The target is YbeD from Piscirickettsia.

Target sequence: MKTDNFKELLEENYTWPAEYPFKFIVPKDQIDLVLALFPEQMVKQTPSKKGNYISISCKKWVQSSEAVLALYEQAAQIQGLISL

Starting nanobody, numbered sequentially along its chain: QVQLVETGGGLVQPGGSLRLSCTASGFSSNTPAMYWVRQAPGKGLEWLSGITLRIGYISYARSVKGRFTISRDNAKNTLYLQMNSLQPDDTAVYFCVKVVADDDGDWFELYWGQGTQVTVSS

Folding the sequences together gives this model.
Amino acid sequence: MKTDNFKELLEENYTWPAEYPFKFIVPKDQIDLVLALFPEQMVKQTPSKKGNYISISCKKWVQSSEAVLALYEQAAQIQGLISL
Amino acid sequence: QVQLVETGGGLVQPGGSLRLSCTASGFSSNTPAMYWVRQAPGKGLEWLSGITLRIGYISYARSVKGRFTISRDNAKNTLYLQMNSLQPDDTAVYFCVKVVADDDGDWFELYWGQGTQVTVSS
């Protein structure tokens, strides 16, 4: 995975620990897999216009840029997931 | 009229290469992401690779990592997929997918192209 530029941008824009705004889109039948990435978190869910997809927004307190990247990599394993 | 048009599909021998293009037109809304997705005969959708435009994150499915490369030309409003080392099980219809959202983030939808056929056969 090419993450060098993204990690550099994270370090330029954040001082850790910090609140990072994660946002994903998944098919509605994959929602529980995404919610499992954010246990005990306040998660905003917004259905797509046609209702086949759900947008997930969560501002999560994160200890490092590596923790952000790790969550993106875990999320990318979910079939049909779109990282925003 | 919004439109996504995929081109570059065709017949190729195993080990060969193809470059797919997806040109978007008529979209006036913010796009946070674009993806390539394929559907092999009798199979479900496989999400292959995408670019998250807000953060520049690029992802690849394990099945294509190292062989396929996604890229974008902002000036031409075109997404590309370079496919190398193609094998028969890469045979599928390849779709371009564009996320469209309003400025407030209260609404979104996915738009799909018509697809382009890729056939890998001796």

Each effect described here rests on a computed assessment of a predicted complex, so neither structures nor outcomes are measured.

## Mutant 1: p.Thr52Met

Binder Thr52, in CDR2, lies against target Ser83 and Leu84 and hydrogen-bonds to the Ser83 backbone. The edit p.Thr52Met is predicted to be harmless, and the starting design remains the current lead. Methionine loses the hydrogen bond but reaches target Tyr72, which binder Ile55 and Tyr57 no longer touch. The new packing may roughly offset the losses.

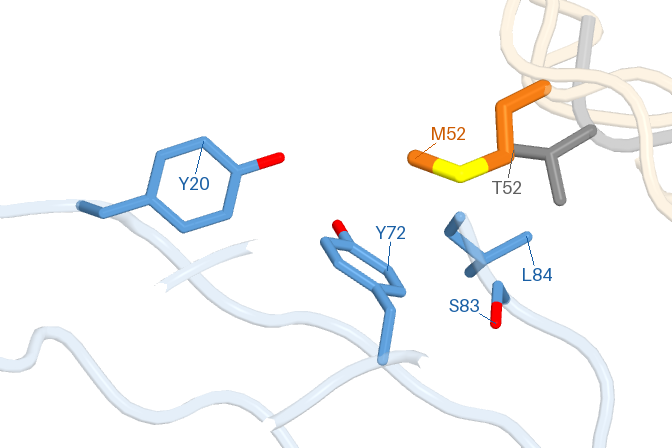
The p.Thr52Met site, with the old side chain in gray, the new one in orange, and target Tyr20, Tyr72, Ser83 and Leu84 in blue. Here and below, any dashes link polar atoms that lie close in one sampled model; the discussion ignores those that don't recur across predictions.

## Mutant 2: p.Tyr35Val

In CDR1, p.Tyr35Val replaces a tyrosine that touches target Ile82 and hydrogen-bonds to the Ser83 backbone. Predicted affinity is about the same, and the edit is not kept. Valine retains only the Ile82 contact, suggesting that this hydrogen bond is dispensable while the nonpolar packing remains.

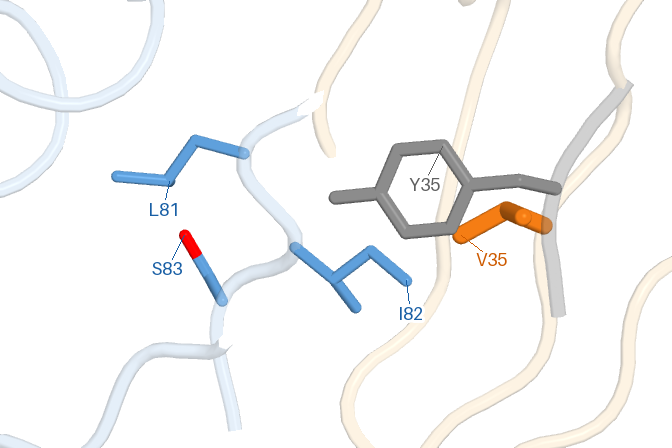
Close-up of p.Tyr35Val with target Leu81, Ile82 and Ser83.

## Mutant 3: p.Arg54Lys and p.Glu109Arg

This mutant combines p.Arg54Lys in CDR2 with p.Glu109Arg in CDR3. Both original residues hydrogen-bond to the target backbone, Arg54 at Pro21 and Leu84, and Glu109 at Lys49 and Lys50. The pair is predicted to be harmless but is not carried forward. Neither new side chain holds a stable contact. Gains elsewhere, including a bond from the binder Asp103 backbone to target Lys23, may compensate.

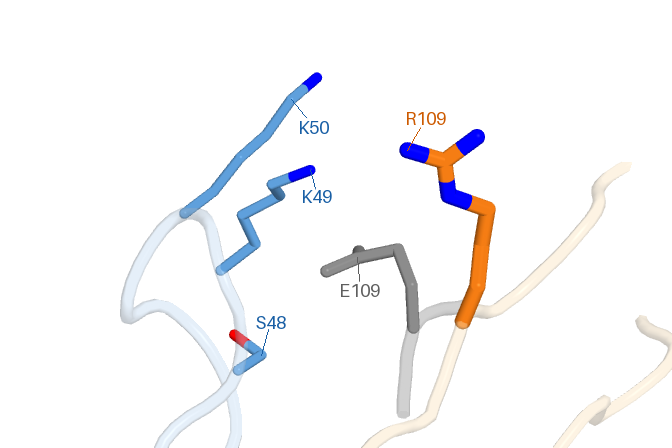
The p.Glu109Arg site beside target Ser48, Lys49 and Lys50.

## Mutant 4: p.Asp106Tyr

The edit p.Asp106Tyr alters a CDR3 residue that only grazes target Lys44 and Thr46. Predicted affinity hardly moves, so the current lead stands. Tyrosine merely brushes Thr46, and its ring probably buries too little surface to matter.

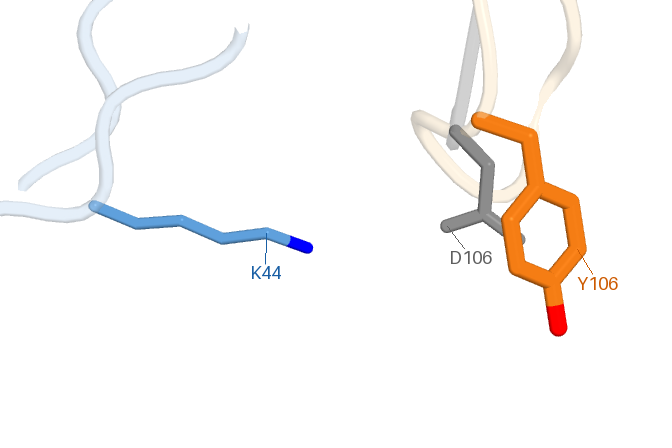
Close-up of p.Asp106Tyr with target Lys44.

## Mutant 5: p.Pro32Ala

Binder Pro32, in CDR1, rests on target Leu84. With p.Pro32Ala, predicted affinity is higher, and this mutant becomes the current lead. Alanine makes little contact with Leu84, while CDR3 gains a backbone hydrogen bond to target Lys23 and loses its bonds to Lys49. These contacts do not readily explain the gain, although removing proline's backbone constraint may let the loop settle more favorably.

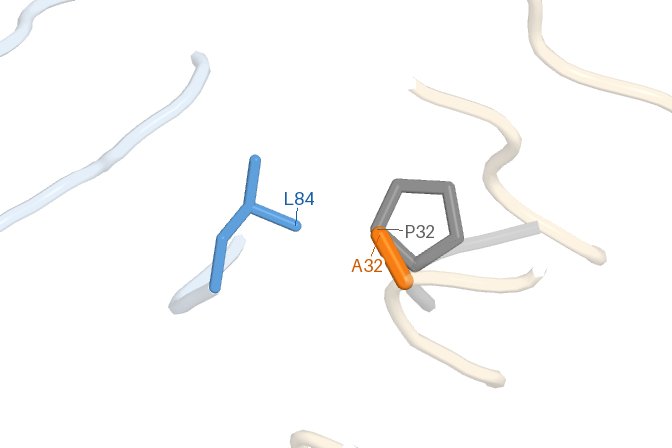
The p.Pro32Ala site next to target Leu84.

## Mutant 6: p.Ala33Phe

The neighboring edit, p.Ala33Phe, enlarges a CDR1 residue in light contact with target Ile82, Ser83 and Leu84. It is predicted to be very harmful and is discarded. The ring packs against Leu84, but binder Thr52, Asp103 and Asp104 lose their hydrogen bonds to target Ser83, Lys23 and Lys44, respectively. The space is probably too small for phenylalanine, which would shift the other loops out of position.

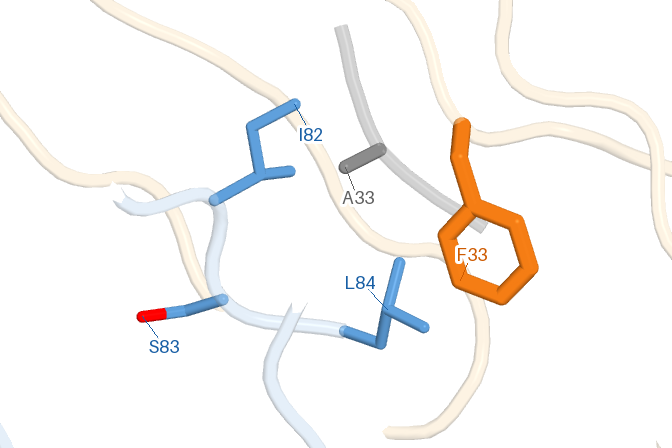
Close-up of p.Ala33Phe with target Ile82, Ser83 and Leu84.

## Mutant 7: p.Leu110Tyr

In CDR3, p.Leu110Tyr replaces a leucine seated on target Tyr53 and Ile82. Predicted affinity is lower, and leucine stays. Tyrosine additionally reaches target Ile25, but binder Tyr35 and Thr52 lose their bonds to the target Ser83 backbone. Fitting a long, hydroxyl-tipped side chain into this largely nonpolar patch may disturb the surrounding interface.

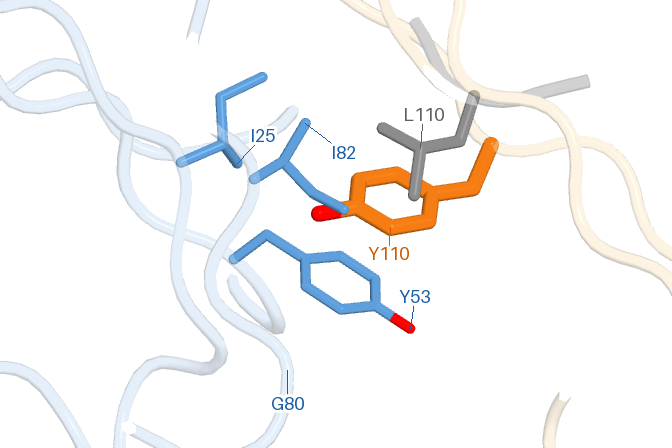
The p.Leu110Tyr site among target Ile25, Tyr53, Gly80 and Ile82.

## Mutant 8: p.Thr52Ile and p.Asp106Glu

Here p.Thr52Ile accompanies p.Asp106Glu. In the current lead, Thr52 contacts target Ser83 and Leu84 and bonds to the Ser83 backbone, while Asp106 forms a salt bridge with target Lys44. Predicted affinity is much lower, and both edits are dropped.

Glutamate preserves the salt bridge, whereas isoleucine trades the hydrogen bond for contact with target Tyr72. Methionine makes the same trade harmlessly, so the lost bond alone is an unlikely cause. The stiffer, branched isoleucine may fit less easily, but neither edit is tested alone.

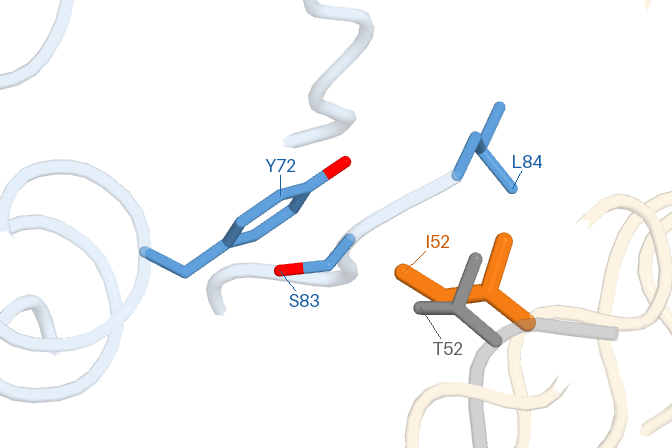
Close-up of p.Thr52Ile with target Tyr72, Ser83 and Leu84.

## Mutant 9: p.Tyr57Leu and p.Ile58Tyr

The edits p.Tyr57Leu and p.Ile58Tyr are adjacent in CDR2. Binder Tyr57 lies against target Phe6, Tyr72, Glu73 and Ser83 and hydrogen-bonds to Glu73, while binder Ile58 skims target Lys2 and Thr3. The combination is predicted to be harmful and is set aside. Leucine touches only target Met1 and Tyr72, and the new tyrosine meets Lys2. Contacts near the target's N-terminus may be a poor substitute for those lost.

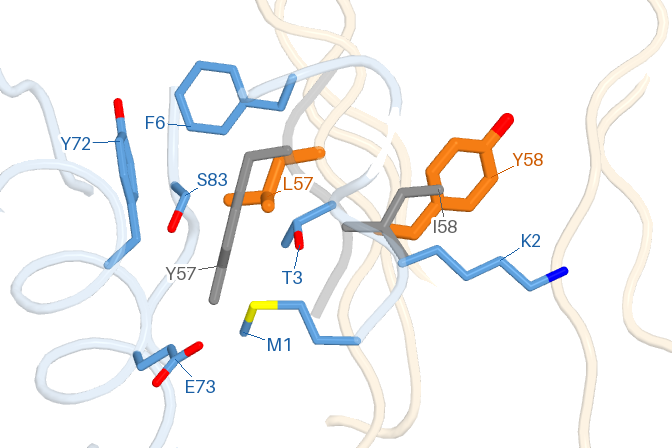
The p.Tyr57Leu and p.Ile58Tyr sites with target Met1, Lys2, Phe6, Tyr72 and Glu73.

## Mutant 10: p.Arg54Tyr and p.Tyr57Phe

This CDR2 mutant pairs p.Arg54Tyr with p.Tyr57Phe. Binder Arg54 hydrogen-bonds to target Tyr72 and to the Pro21 and Leu84 backbone, and binder Tyr57 bonds to target Glu73 beside Phe6 and Tyr72. Predicted affinity is lower, leaving the current lead unchanged. The new Tyr54 finds no lasting partner, and Phe57 still packs broadly but leaves Phe6 and cannot bond to Glu73. Lost polar contacts are a plausible cause, though the share of each edit is unresolved.

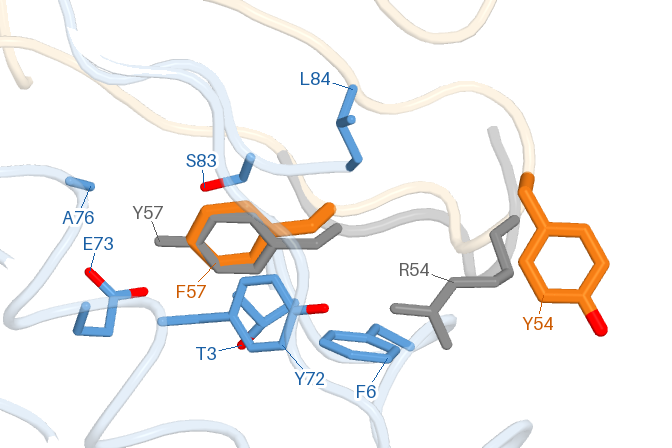
Close-up of p.Arg54Tyr and p.Tyr57Phe with target Phe6, Tyr72, Glu73, Ala76 and Leu84.

## Mutant 11: p.Tyr57Leu

Made alone, p.Tyr57Leu removes the CDR2 ring that contacts target Phe6, Tyr72, Glu73 and Ser83. The edit is predicted to be harmful and is not kept. Leucine still touches Phe6 and Tyr72 but loses Ser83 and Glu73, including the hydrogen bond. This site appears to need tyrosine's reach, its hydroxyl or both, and this edit could by itself account for the result of mutant 9.

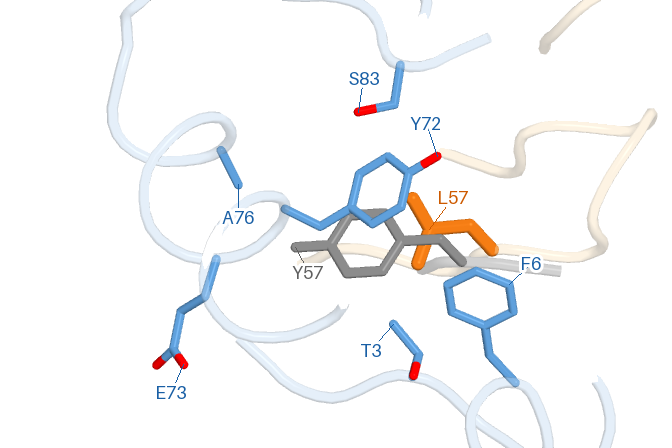
The p.Tyr57Leu site with target Phe6, Tyr72, Glu73 and Ser83.

## Mutant 12: p.Ile58Ser

The edit p.Ile58Ser shrinks a CDR2 side chain that scarcely meets target Lys2 and Thr3. It is predicted to be harmless, and the current lead keeps isoleucine. Serine makes the same faint contacts, consistent with a peripheral position where a hydrophobic side chain adds little.

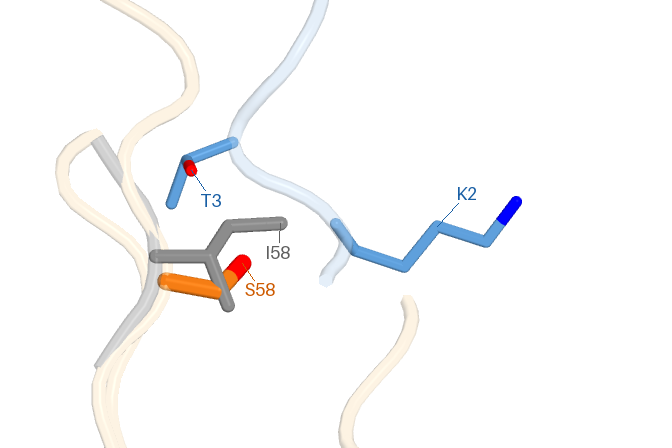
Close-up of p.Ile58Ser with target Lys2 and Thr3.

## Mutant 13: p.Leu110Phe

With p.Leu110Phe, an aromatic ring replaces the CDR3 leucine on target Tyr53 and Ile82. The edit is predicted to be helpful and joins p.Pro32Ala in the current lead. Phenylalanine keeps both contacts and adds target Ile25, while binder Glu109 gains a salt bridge with target Lys49.

Tyrosine reaches the same residues in mutant 7, but phenylalanine leaves the bond from binder Tyr35 to target Ser83 intact. The comparison suggests that a ring fills this patch well, whereas a hydroxyl is costly to fit or bury.

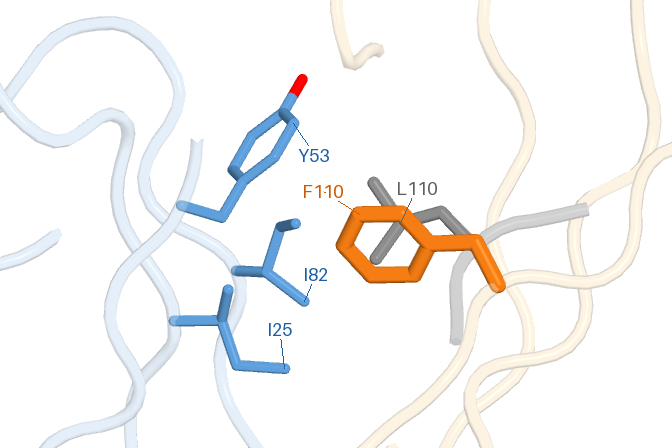
The p.Leu110Phe site among target Ile25, Tyr53 and Ile82.

## Mutant 14: p.Thr52Tyr and p.Phe108Leu

This mutant carries p.Thr52Tyr in CDR2 and p.Phe108Leu in CDR3. Binder Thr52 now touches target Leu84, and binder Phe108 spans target Ile25, Pro47, Ser48, Tyr53, Ile54 and Ser55. Predicted affinity is far lower, and the pair is rejected. The binder cannot be placed on the target with confidence, so no new contacts can be described. Crowding at position 52, loss of the broad ring contact at 108, or both could be responsible.

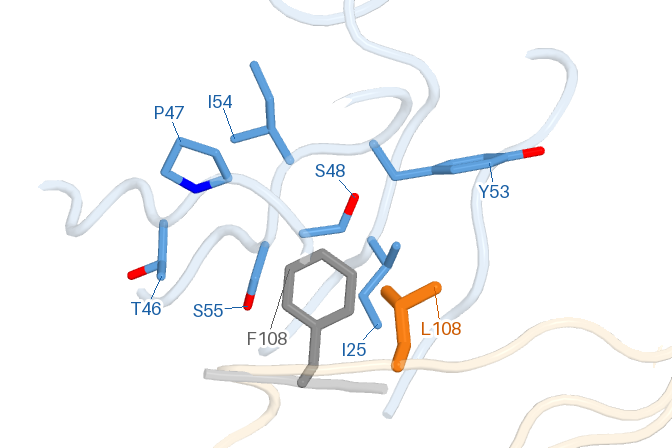
Close-up of p.Phe108Leu with target Ile25, Pro47, Ser48, Tyr53 and Ser55.

## Mutant 15: p.Arg54Phe

In CDR2, p.Arg54Phe removes the arginine that bonds to the target backbone at Pro21 and Leu84. Predicted affinity is essentially unchanged, and arginine is retained. Phenylalanine lies on target Tyr20 and Pro21, and binder Ile55 gains contact with target Leu9. Nonpolar packing apparently can stand in for the hydrogen bonds here.

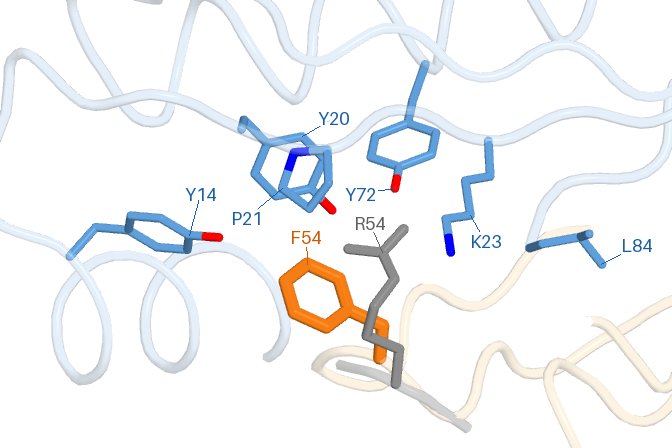
The p.Arg54Phe site with target Tyr20, Pro21, Tyr72 and Leu84.

## Mutant 16: p.Asn30Gly and p.Gly56Tyr

The edit p.Asn30Gly changes a CDR1 residue with no consistent target contact, and p.Gly56Tyr changes a CDR2 glycine that just grazes target Phe6. Together they are predicted to be helpful, and both enter the current lead.

Binder Tyr56 packs against target Leu9. Binder Gly30 makes no stable contact, but nearby Thr31 now touches target Lys23 and Leu84, and binder Ala33 also settles on Leu84. The gain may come from the added aromatic surface, a more flexible CDR1 or both.

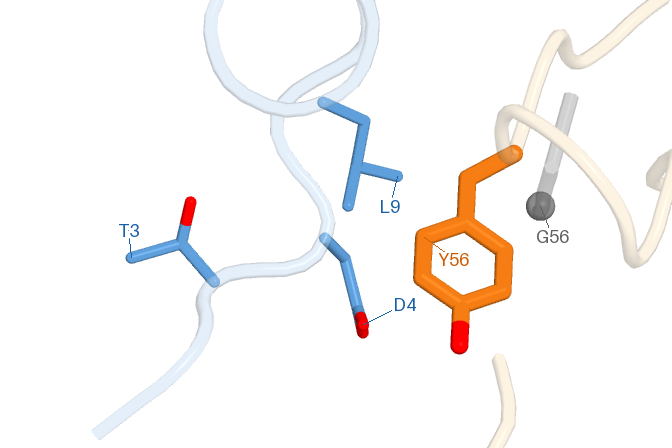
Close-up of p.Gly56Tyr with target Thr3, Asp4 and Leu9.

## Final design

Mutant 16 is the best design overall and carries p.Asn30Gly, p.Pro32Ala, p.Gly56Tyr and p.Leu110Phe. Its predicted affinity is much higher than that of the starting nanobody, and its interface is modelled with confidence.

Final sequence: QVQLVETGGGLVQPGGSLRLSCTASGFSSGTAAMYWVRQAPGKGLEWLSGITLRIYYISYARSVKGRFTISRDNAKNTLYLQMNSLQPDDTAVYFCVKVVADDDGDWFEFYWGQGTQVTVSS

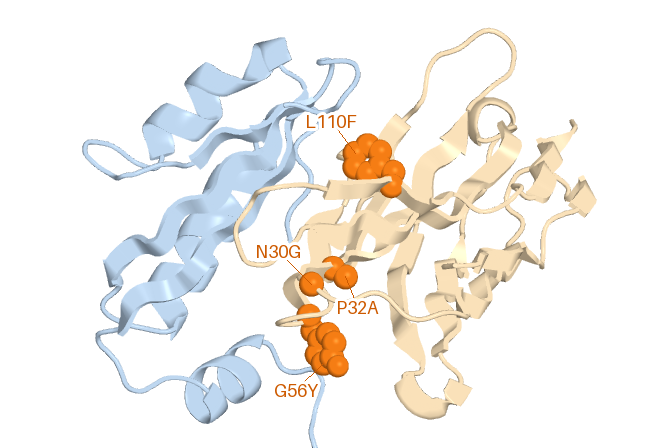
The final complex, with the target in pale blue, the binder in pale orange and side chains that differ from the start as orange spheres.

## What YbeD wants from a binder

The predictions favor nonpolar aromatic rings in CDR3, with Phe108 and Phe110 together covering the target patch around Ile25, Tyr53 and Ile82. The evidence is clearest at 110, where phenylalanine outperforms both leucine and tyrosine. Alongside, the backbone of binder residues 102 to 105 hydrogen-bonds to target Lys23, Lys44 and Thr46, and binder Asp106 pairs with Lys44.

Against the target's helices, the predictions favor binder Tyr57, which combines packing on target Phe6 and Tyr72 with a bond to Glu73. Binder Tyr56 extends this surface to target Leu9, although its benefit is seen only together with Gly30. Around the target's C-terminal Ser83 and Leu84, small binder residues fare well: alanine at 32 and 33, and threonine at 52, where flexible methionine is also tolerated. Binder positions 35, 54, 58, 106 and 109 accept some substitutions without predicted gain.

The changes to avoid in the binder are a bulky ring at 33, a ring hydroxyl at 110 and leucine at 57. Isoleucine or tyrosine at 52, tyrosine at 54, phenylalanine at 57 and leucine at 108 also warrant caution, though each is predicted to be harmful only as part of a pair and none is tested alone.